Nanobody design against a Streptomycetaceae peptidase inhibitor family I36 protein

Target, the I36 family protein: MKSRFVRAAGVAALAAGLLTVPAYAVPTVQTADLAADTYLTNGQGTGSCPSGRLCLYRDANYNGGGSAPMLVTRSNVSYLGAYNFNDAASSYYNNTNLPAVLYEHADYAGGQLAIRSWGYGNLDSSWNDKASSLQFFS

Starting nanobody (numbered sequentially, without an antibody scheme): QVQLQESGGGLVQAGGSLRLSCAASGNISSFDQVGWYRQAPGKEREFVAGINSSGTGYADSVKGRFTISRDNAKNTVYLQMNSLKPEDTAVYYCAASRLELGKDYWGQGTQVTVSS

Modelled complex:
Amino acid sequence: MKSRFVRAAGVAALAAGLLTVPAYAVPTVQTADLAADTYLTNGQGTGSCPSGRLCLYRDANYNGGGSAPMLVTRSNVSYLGAYNFNDAASSYYNNTNLPAVLYEHADYAGGQLAIRSWGYGNLDSSWNDKASSLQFFS
Amino acid sequence: QVQLQESGGGLVQAGGSLRLSCAASGNISSFDQVGWYRQAPGKEREFVAGINSSGTGYADSVKGRFTISRDNAKNTVYLQMNSLKPEDTAVYYCAASRLELGKDYWGQGTQVTVSS
């Protein structure tokens, strides 16, 4: 599969014209990152987890101590480290209609923790900071 | 202490309908989500339908046949089950969640048996 990214750089550099948009307009991070199947963001609370997504939170209680990193996904993630989130999750909310499984190792390997559809909670000490991949099931 | 009580289960022929009720002893609108789960003998408990602030959700196996609804005035959540199949035979559980507290409240379950 080709890596296809449409980066909607702030389209601004025009080759010619009497009135020009400044050539130095900085591209903004586009909503395409939020439309991606999987992305890393900051959030706090279960309300920060969009409908149709499973969210993994860096801190316990859904980042209850303050906004912190959370991984948001609607698809399988074979390696959480691709998003700087390997071995990072402390709590979760599965705001999808599908069950999922967290795996101890990348590529859906090792110990497993099942998460029901609309399931939520803190990872206990045996699982805290250990998740490396996740997979949805139908 | 919140208690949930399911009712409306029973024996029904394939193609038939049942409506399950989940009555809460507390204020049902204080929960972030309320859902129905089911467990057939020898199988894991599976999600059936849920309602939260974003709307409703359904397992693929029941979409188009089951409808979840909430009546806050009656403190009750319903599951209307139409076009029932033998594969729908299970104990059905209501669950209500206060996500920020990490609290899940489950009913005792109601048996639904669909005969062929």
């Amino acid at each position: 599969m080709k890596s296809r990214f449409v980066r909607a750089a702030g389209v601004a550099a025009l080759a010619a014209g009497l009135l020009t948009v400044p050539a130095y307009a900085v591209p903004t991070v586009q909503t395409a990152d939020l439309a991606a199947d999987t992305y890393l963001t900051n959030g706090q609370g279960t309300g920060s987890c969009p409908s149709g997504r499973l969210c993994l939170y860096r801190d316990a209680n859904y980042n209850g101590g303050g906004s912190a990193p959370m991984l948001v996904t609607r698809s399988n993630v074979s390696y959480l480290g691709a998003y700087n989130f390997n071995d990072a999750a402390s709590s979760y909310y599965n705001n999808t209609n599908l069950p999922a499984v967290l795996y101890e190792h990348a590529d859906y390997a090792g110990g497993q923790l099942a998460i029901r559809s609309w399931g939520y909670g803190n990872l206990d000490s045996s699982w805290n900071d250990k998740a490396s991949s996740l997979q949805f099931f139908s | 202490q919140v208690q949930l009580q399911e009712s409306g289960g029973g024996l029904v022929q394939a193609g038939g309908s049942l409506r399950l009720s989940c009555a809460a002893s507390g204020n049902i609108s204080s929960f972030d989500q309320v859902g129905w789960y089911r467990q057939a003998p020898g199988k894991e408990r599976e999600f059936v339908a849920g309602i939260n602030s974003s709307g409703t959700g359904y397992a693929d196996s029941v979409k188009g046949r089951f409808t979840i609804s909430r009546d806050n005035a009656k403190n009750t959540v319903y599951l209307q089950m139409n076009s029932l199949k033998p594969e729908d035979t299970a104990v059905y559980y209501c669950a209500a969640s206060r996500l920020e507290l990490g609290k899940d409240y489950w009913g005792q379950g109601t048996q639904v048996t669909v005969s062929s």

All structures and binding outcomes here are computed predictions, and none was checked by experiment.

The first mutant combined S97→V and D104→Q in the nanobody's CDR3 and was predicted to diminish binding greatly. S97 had rested against target Y120, while D104 had hydrogen-bonded to Y120 and formed a salt bridge with target R116. Losing that charge may have mattered, but the mutant could not be placed reliably and neither replacement was tested alone.

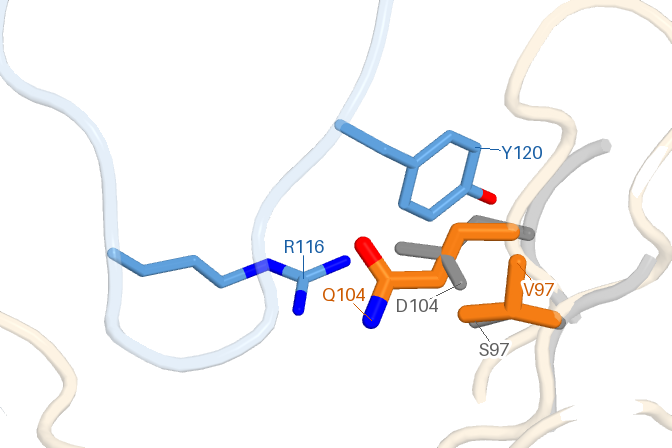
S97→V and D104→Q on the earlier pose near target R116 and Y120, with old side chains gray, new ones orange and target residues blue. Throughout, dashed lines are the polar contacts of just the one model drawn; the text follows the consensus of the predictions, so the two can differ.

Pairing Q33→L in CDR1 with D104→W also sharply diminished predicted binding. Q33 had hydrogen-bonded to target Y93 and the backbone of target W118, which leucine's side chain cannot do, and tryptophan could not supply D104's charge. No dependable complex emerged.

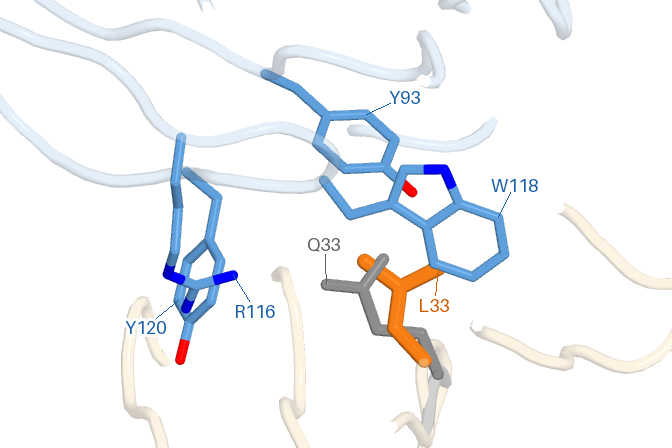
Q33→L on the earlier pose, with target Y93, R116, W118 and Y120.

Q33→I with L99→F was predicted to diminish binding severely, leaving the pose uncertain. CDR3 residue L99 had nestled against target T46, Y93 and Y120. A rigid ring may have fitted poorly there, although losing Q33's hydrogen bonds could equally explain the result.

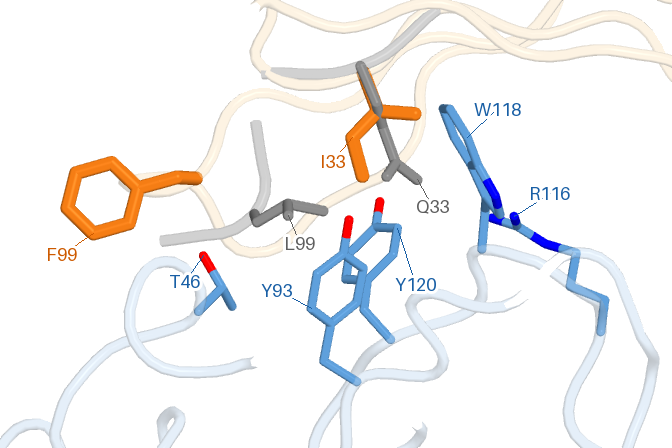
Q33→I and L99→F on the earlier pose, with target T46, Y93, W118 and Y120.

On its own, N52→T in CDR2 greatly diminished predicted binding. N52 had hydrogen-bonded to target N95 and lain against target W118. The mutant had no trustworthy pose, perhaps because short, branched threonine could not reach N95.

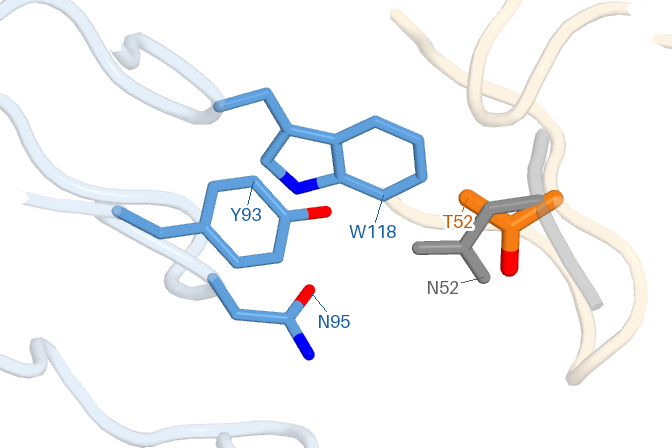
N52→T on the earlier pose, with target Y93, N95 and W118.

A mutant carrying Q33→D and G57→Y was predicted to diminish binding steeply and did not dock convincingly. Aspartate is shorter than glutamine and lacks its hydrogen-bond donor. Tyrosine added bulk in CDR2, where G57 had only grazed target W118. Either could have been responsible.

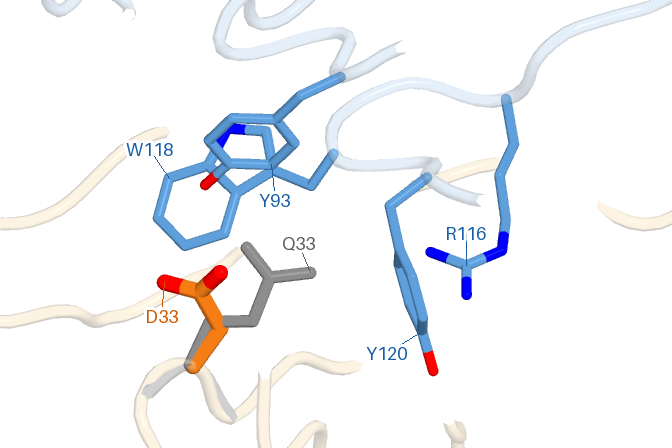
Q33→D on the earlier pose, with target Y93, W118 and Y120.

N52→K was predicted to boost binding greatly, and this mutant became the best design so far. Lysine kept the contacts with target N95 and W118 and added a hydrogen bond to target Y93. Its long chain probably let it lie along the tryptophan while its amino group reached both polar partners. Nanobody S97 also gained a hydrogen bond to target Y120.

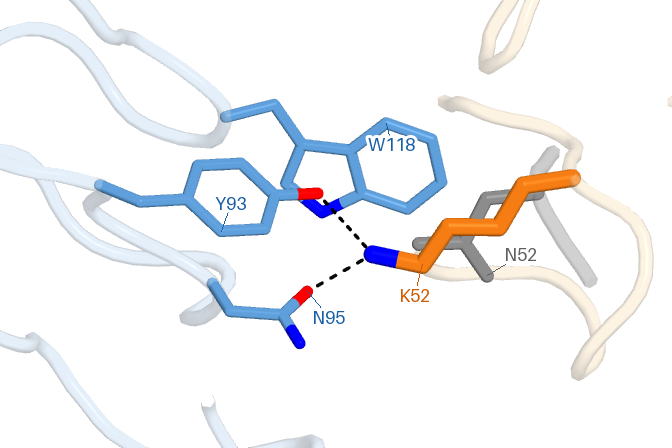
N52→K, with target Y93, N95 and W118.

Adding V34→L in CDR1 and S97→D boosted predicted binding again, and both were carried forward. D97 retained serine's contacts with target Y120 and formed a salt bridge with target R116, while L34, like valine, scarcely met target W118. Elsewhere in the nanobody, Q33 gained packing against target Y93, and D104 lost its packing and one hydrogen bond with Y120. The salt bridge was a plausible contributor, though the replacements were not separated.

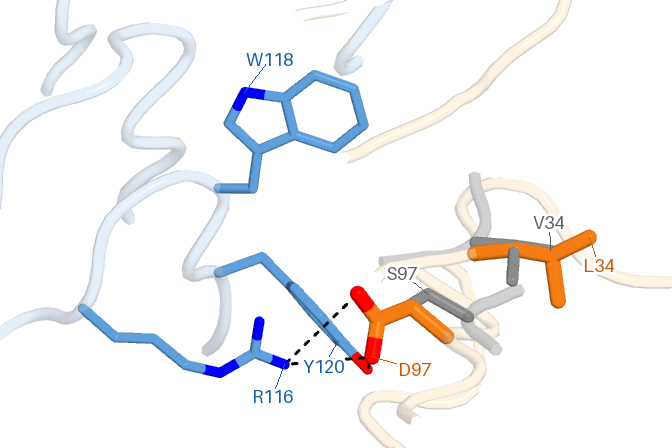
V34→L and S97→D, with target R116, W118 and Y120.

Together, K52→M and D97→I were predicted to diminish binding drastically against this new best design. Both exchanged a charged group for a nonpolar one, giving up the groups that bonded to target Y93 and N95 at one site and R116 and Y120 at the other. No reliable pose remained.

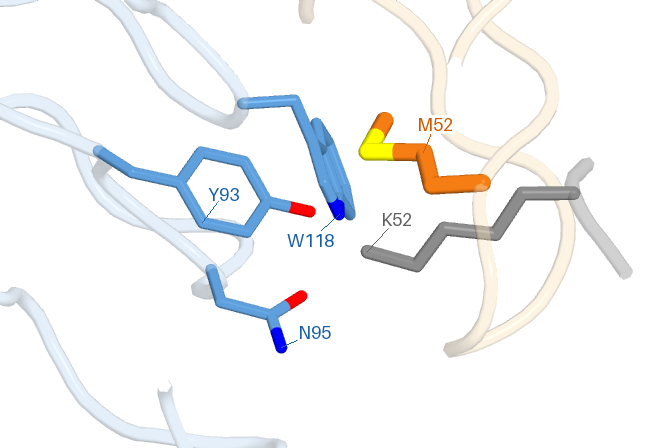
K52→M, with target Y93, N95 and W118.

The single CDR2 replacement I51→F caused a large drop in predicted binding and left the complex ill-defined. I51 had only brushed target W118, so its contacts did not explain this. The larger ring may have disturbed the nanobody's own packing.

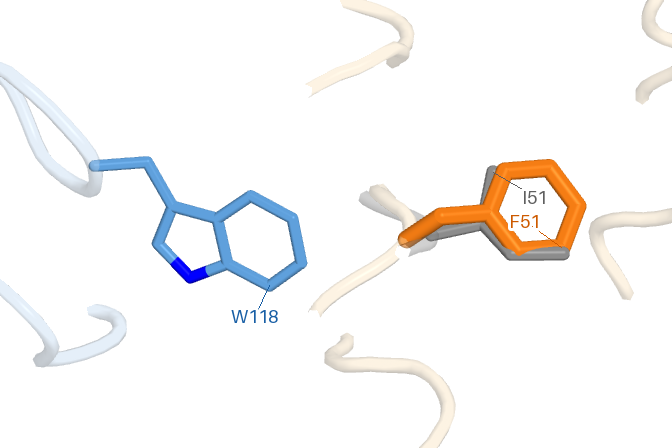
I51→F on the earlier pose, with target W118.

G50→P, also in CDR2, was predicted to diminish binding heavily, with no credible pose. G50 had made minimal contact with target W118. Proline adds bulk and restricts the backbone, either of which might have upset the fit around that ring.

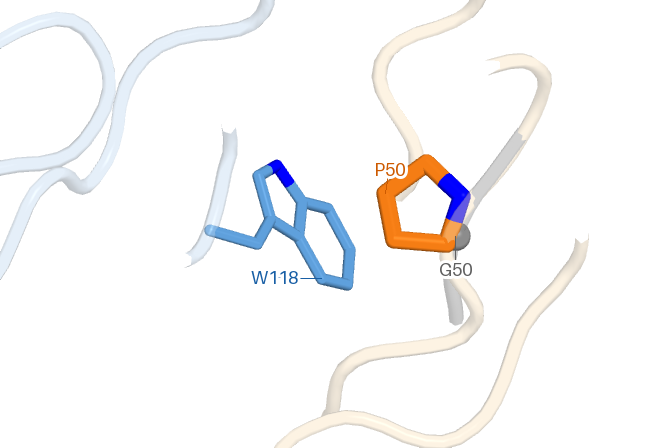
G50→P on the earlier pose, with target W118.

With Y58→G in CDR2 and D104→T, predicted binding was diminished. Nanobody position 58 kept its backbone hydrogen bond to target N97. T104 hydrogen-bonded to target R116 and Y120, but the salt bridge was gone. That loss, or a looser backbone at glycine, may have accounted for the decline.

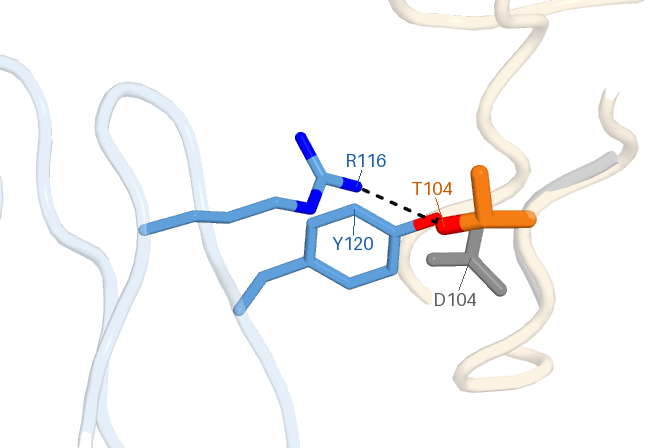
D104→T, with target R116 and Y120.

Q33→T alone was predicted to diminish binding greatly and gave no dependable pose. Glutamine had packed against target Y93 and W118 and hydrogen-bonded to both. Threonine is polar but probably too short to span them, suggesting that this position needed reach as well as polarity.

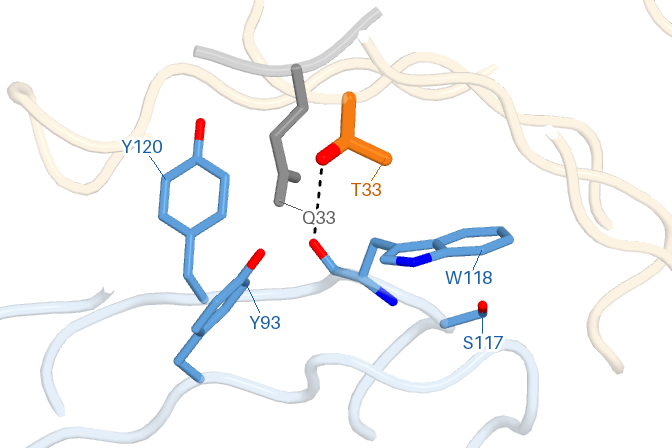
Q33→T, with target Y93, S117, W118 and Y120.

Predicted binding fell sharply when G55→A in CDR2 was combined with D97→L. G55 had had little contact with target W118, though glycine may have suited the loop's shape. Leucine could not reproduce D97's polar bonds to target R116 and Y120. The uncertain pose left the cause open.

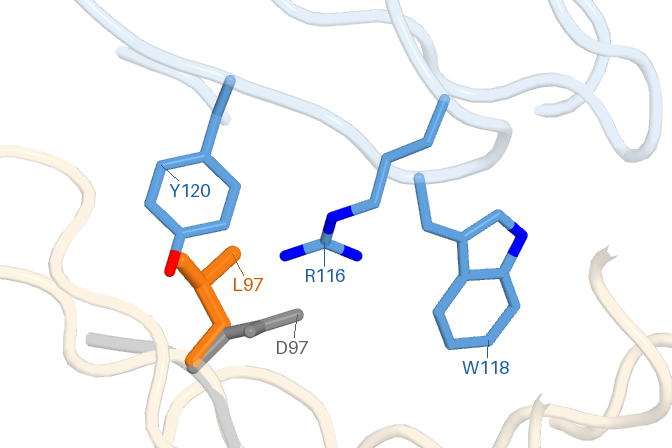
D97→L on the earlier pose, with target R116, W118 and Y120.

The CDR3 pair L99→M and G102→N was predicted to boost binding and became the best design so far. M99 still packed against target T46, Y93 and Y120, although the position's backbone hydrogen bond to target Y62 disappeared. Where glycine had hardly reached the target, N102 hydrogen-bonded to target N61 and Y62 and leaned on Y62. Nanobody E100 also gained hydrogen bonds to target T46. The wider polar network probably helped, but neither replacement could be credited alone.

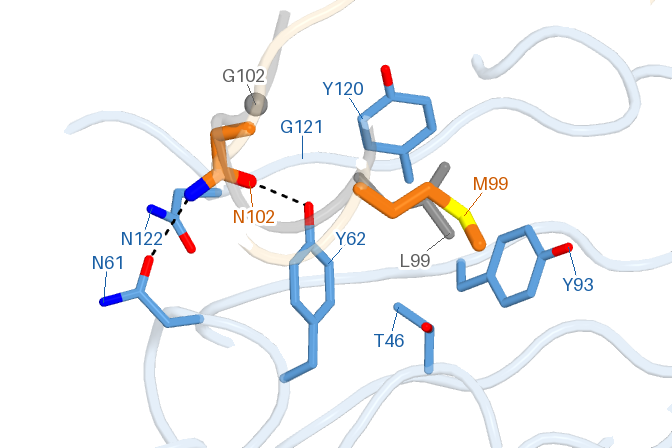
L99→M and G102→N, with target T46, N61, Y62, Y93 and Y120.

Reverting D97→S left predicted binding essentially unchanged, and D97 was retained. By now the aspartate no longer showed a salt bridge with target R116. Serine matched its hydrogen bond and packing with target Y120, and nanobody D104 regained its lost Y120 contacts. A small polar residue appeared sufficient here.

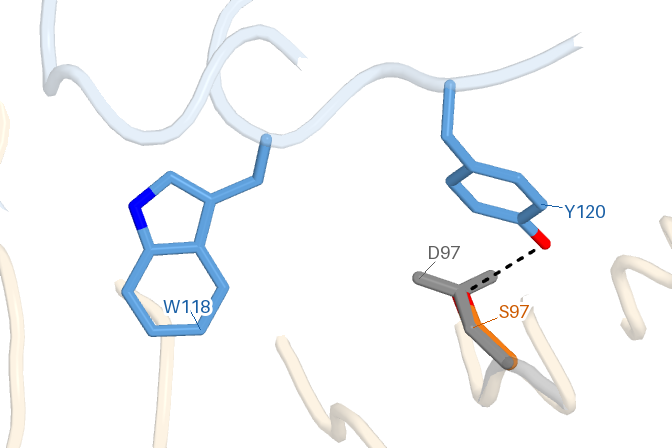
D97→S, with target W118 and Y120.

I51→S with R98→K in CDR3 made little difference to predicted binding and was not kept. Before and after, these nanobody positions only skimmed target W118 and Y120, respectively. Position 51 thus seemed to tolerate a smaller side chain better than a larger one.

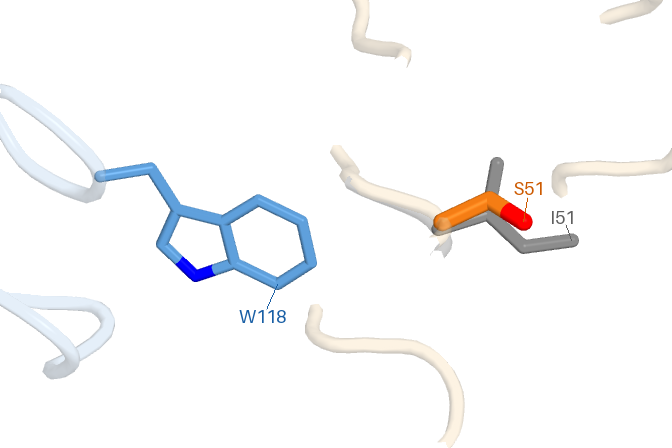
I51→S, with target W118.

G50→S was predicted to diminish binding greatly. Serine gained a hydrogen bond and packing with target W118, so the new contacts did not explain the loss. Taken with the proline mutant, this suggested that the space or backbone freedom left by glycine mattered more.

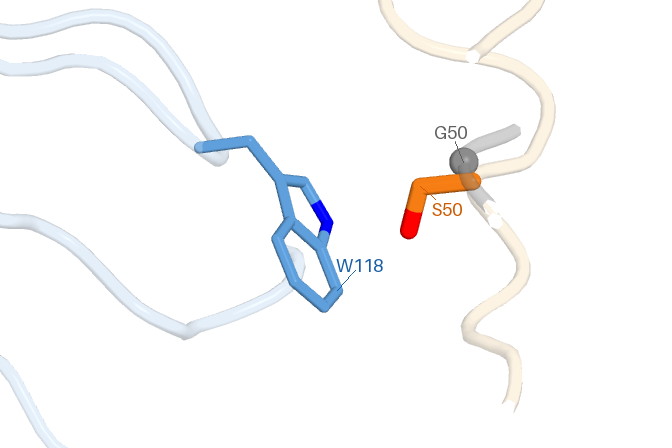
G50→S, with target W118.

The best design overall carried V34→L, N52→K, S97→D, L99→M and G102→N. It was predicted to boost binding greatly over the starting nanobody, with a confidently modelled interface.

Final sequence: QVQLQESGGGLVQAGGSLRLSCAASGNISSFDQLGWYRQAPGKEREFVAGIKSSGTGYADSVKGRFTISRDNAKNTVYLQMNSLKPEDTAVYYCAADRMELNKDYWGQGTQVTVSS

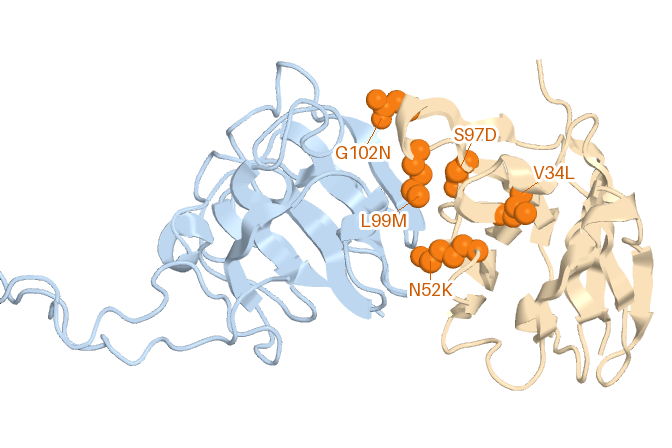
The whole final complex, with the target pale blue, the nanobody pale orange and side chains that differ from the start as orange spheres.

The predictions favored a binder that packed against target Y93, W118 and Y120 while hydrogen-bonding around them. Nanobody Q33 and K52 supplied long side chains with polar tips for the Y93, N95 and W118 patch, and N52→K was the only gain traced to a single replacement. Target Y120 suited a small polar residue at nanobody position 97, either aspartate or serine, while acidic D104 paired with target R116. Flexible, nonpolar M99 lay against target T46, Y93 and Y120, and polar E100 and N102 extended the interface to target T46, N61 and Y62. Framework residues F47, Y37 and W106, never varied, added aromatic packing along target R116 to W118.

The predictions disfavored threonine at nanobody positions 33 and 52, proline or serine in place of G50, and phenylalanine at 51. Nonpolar residues at 33, 52 or 97 and removal of the charge at 104 also fared poorly, although these were seen only in paired replacements.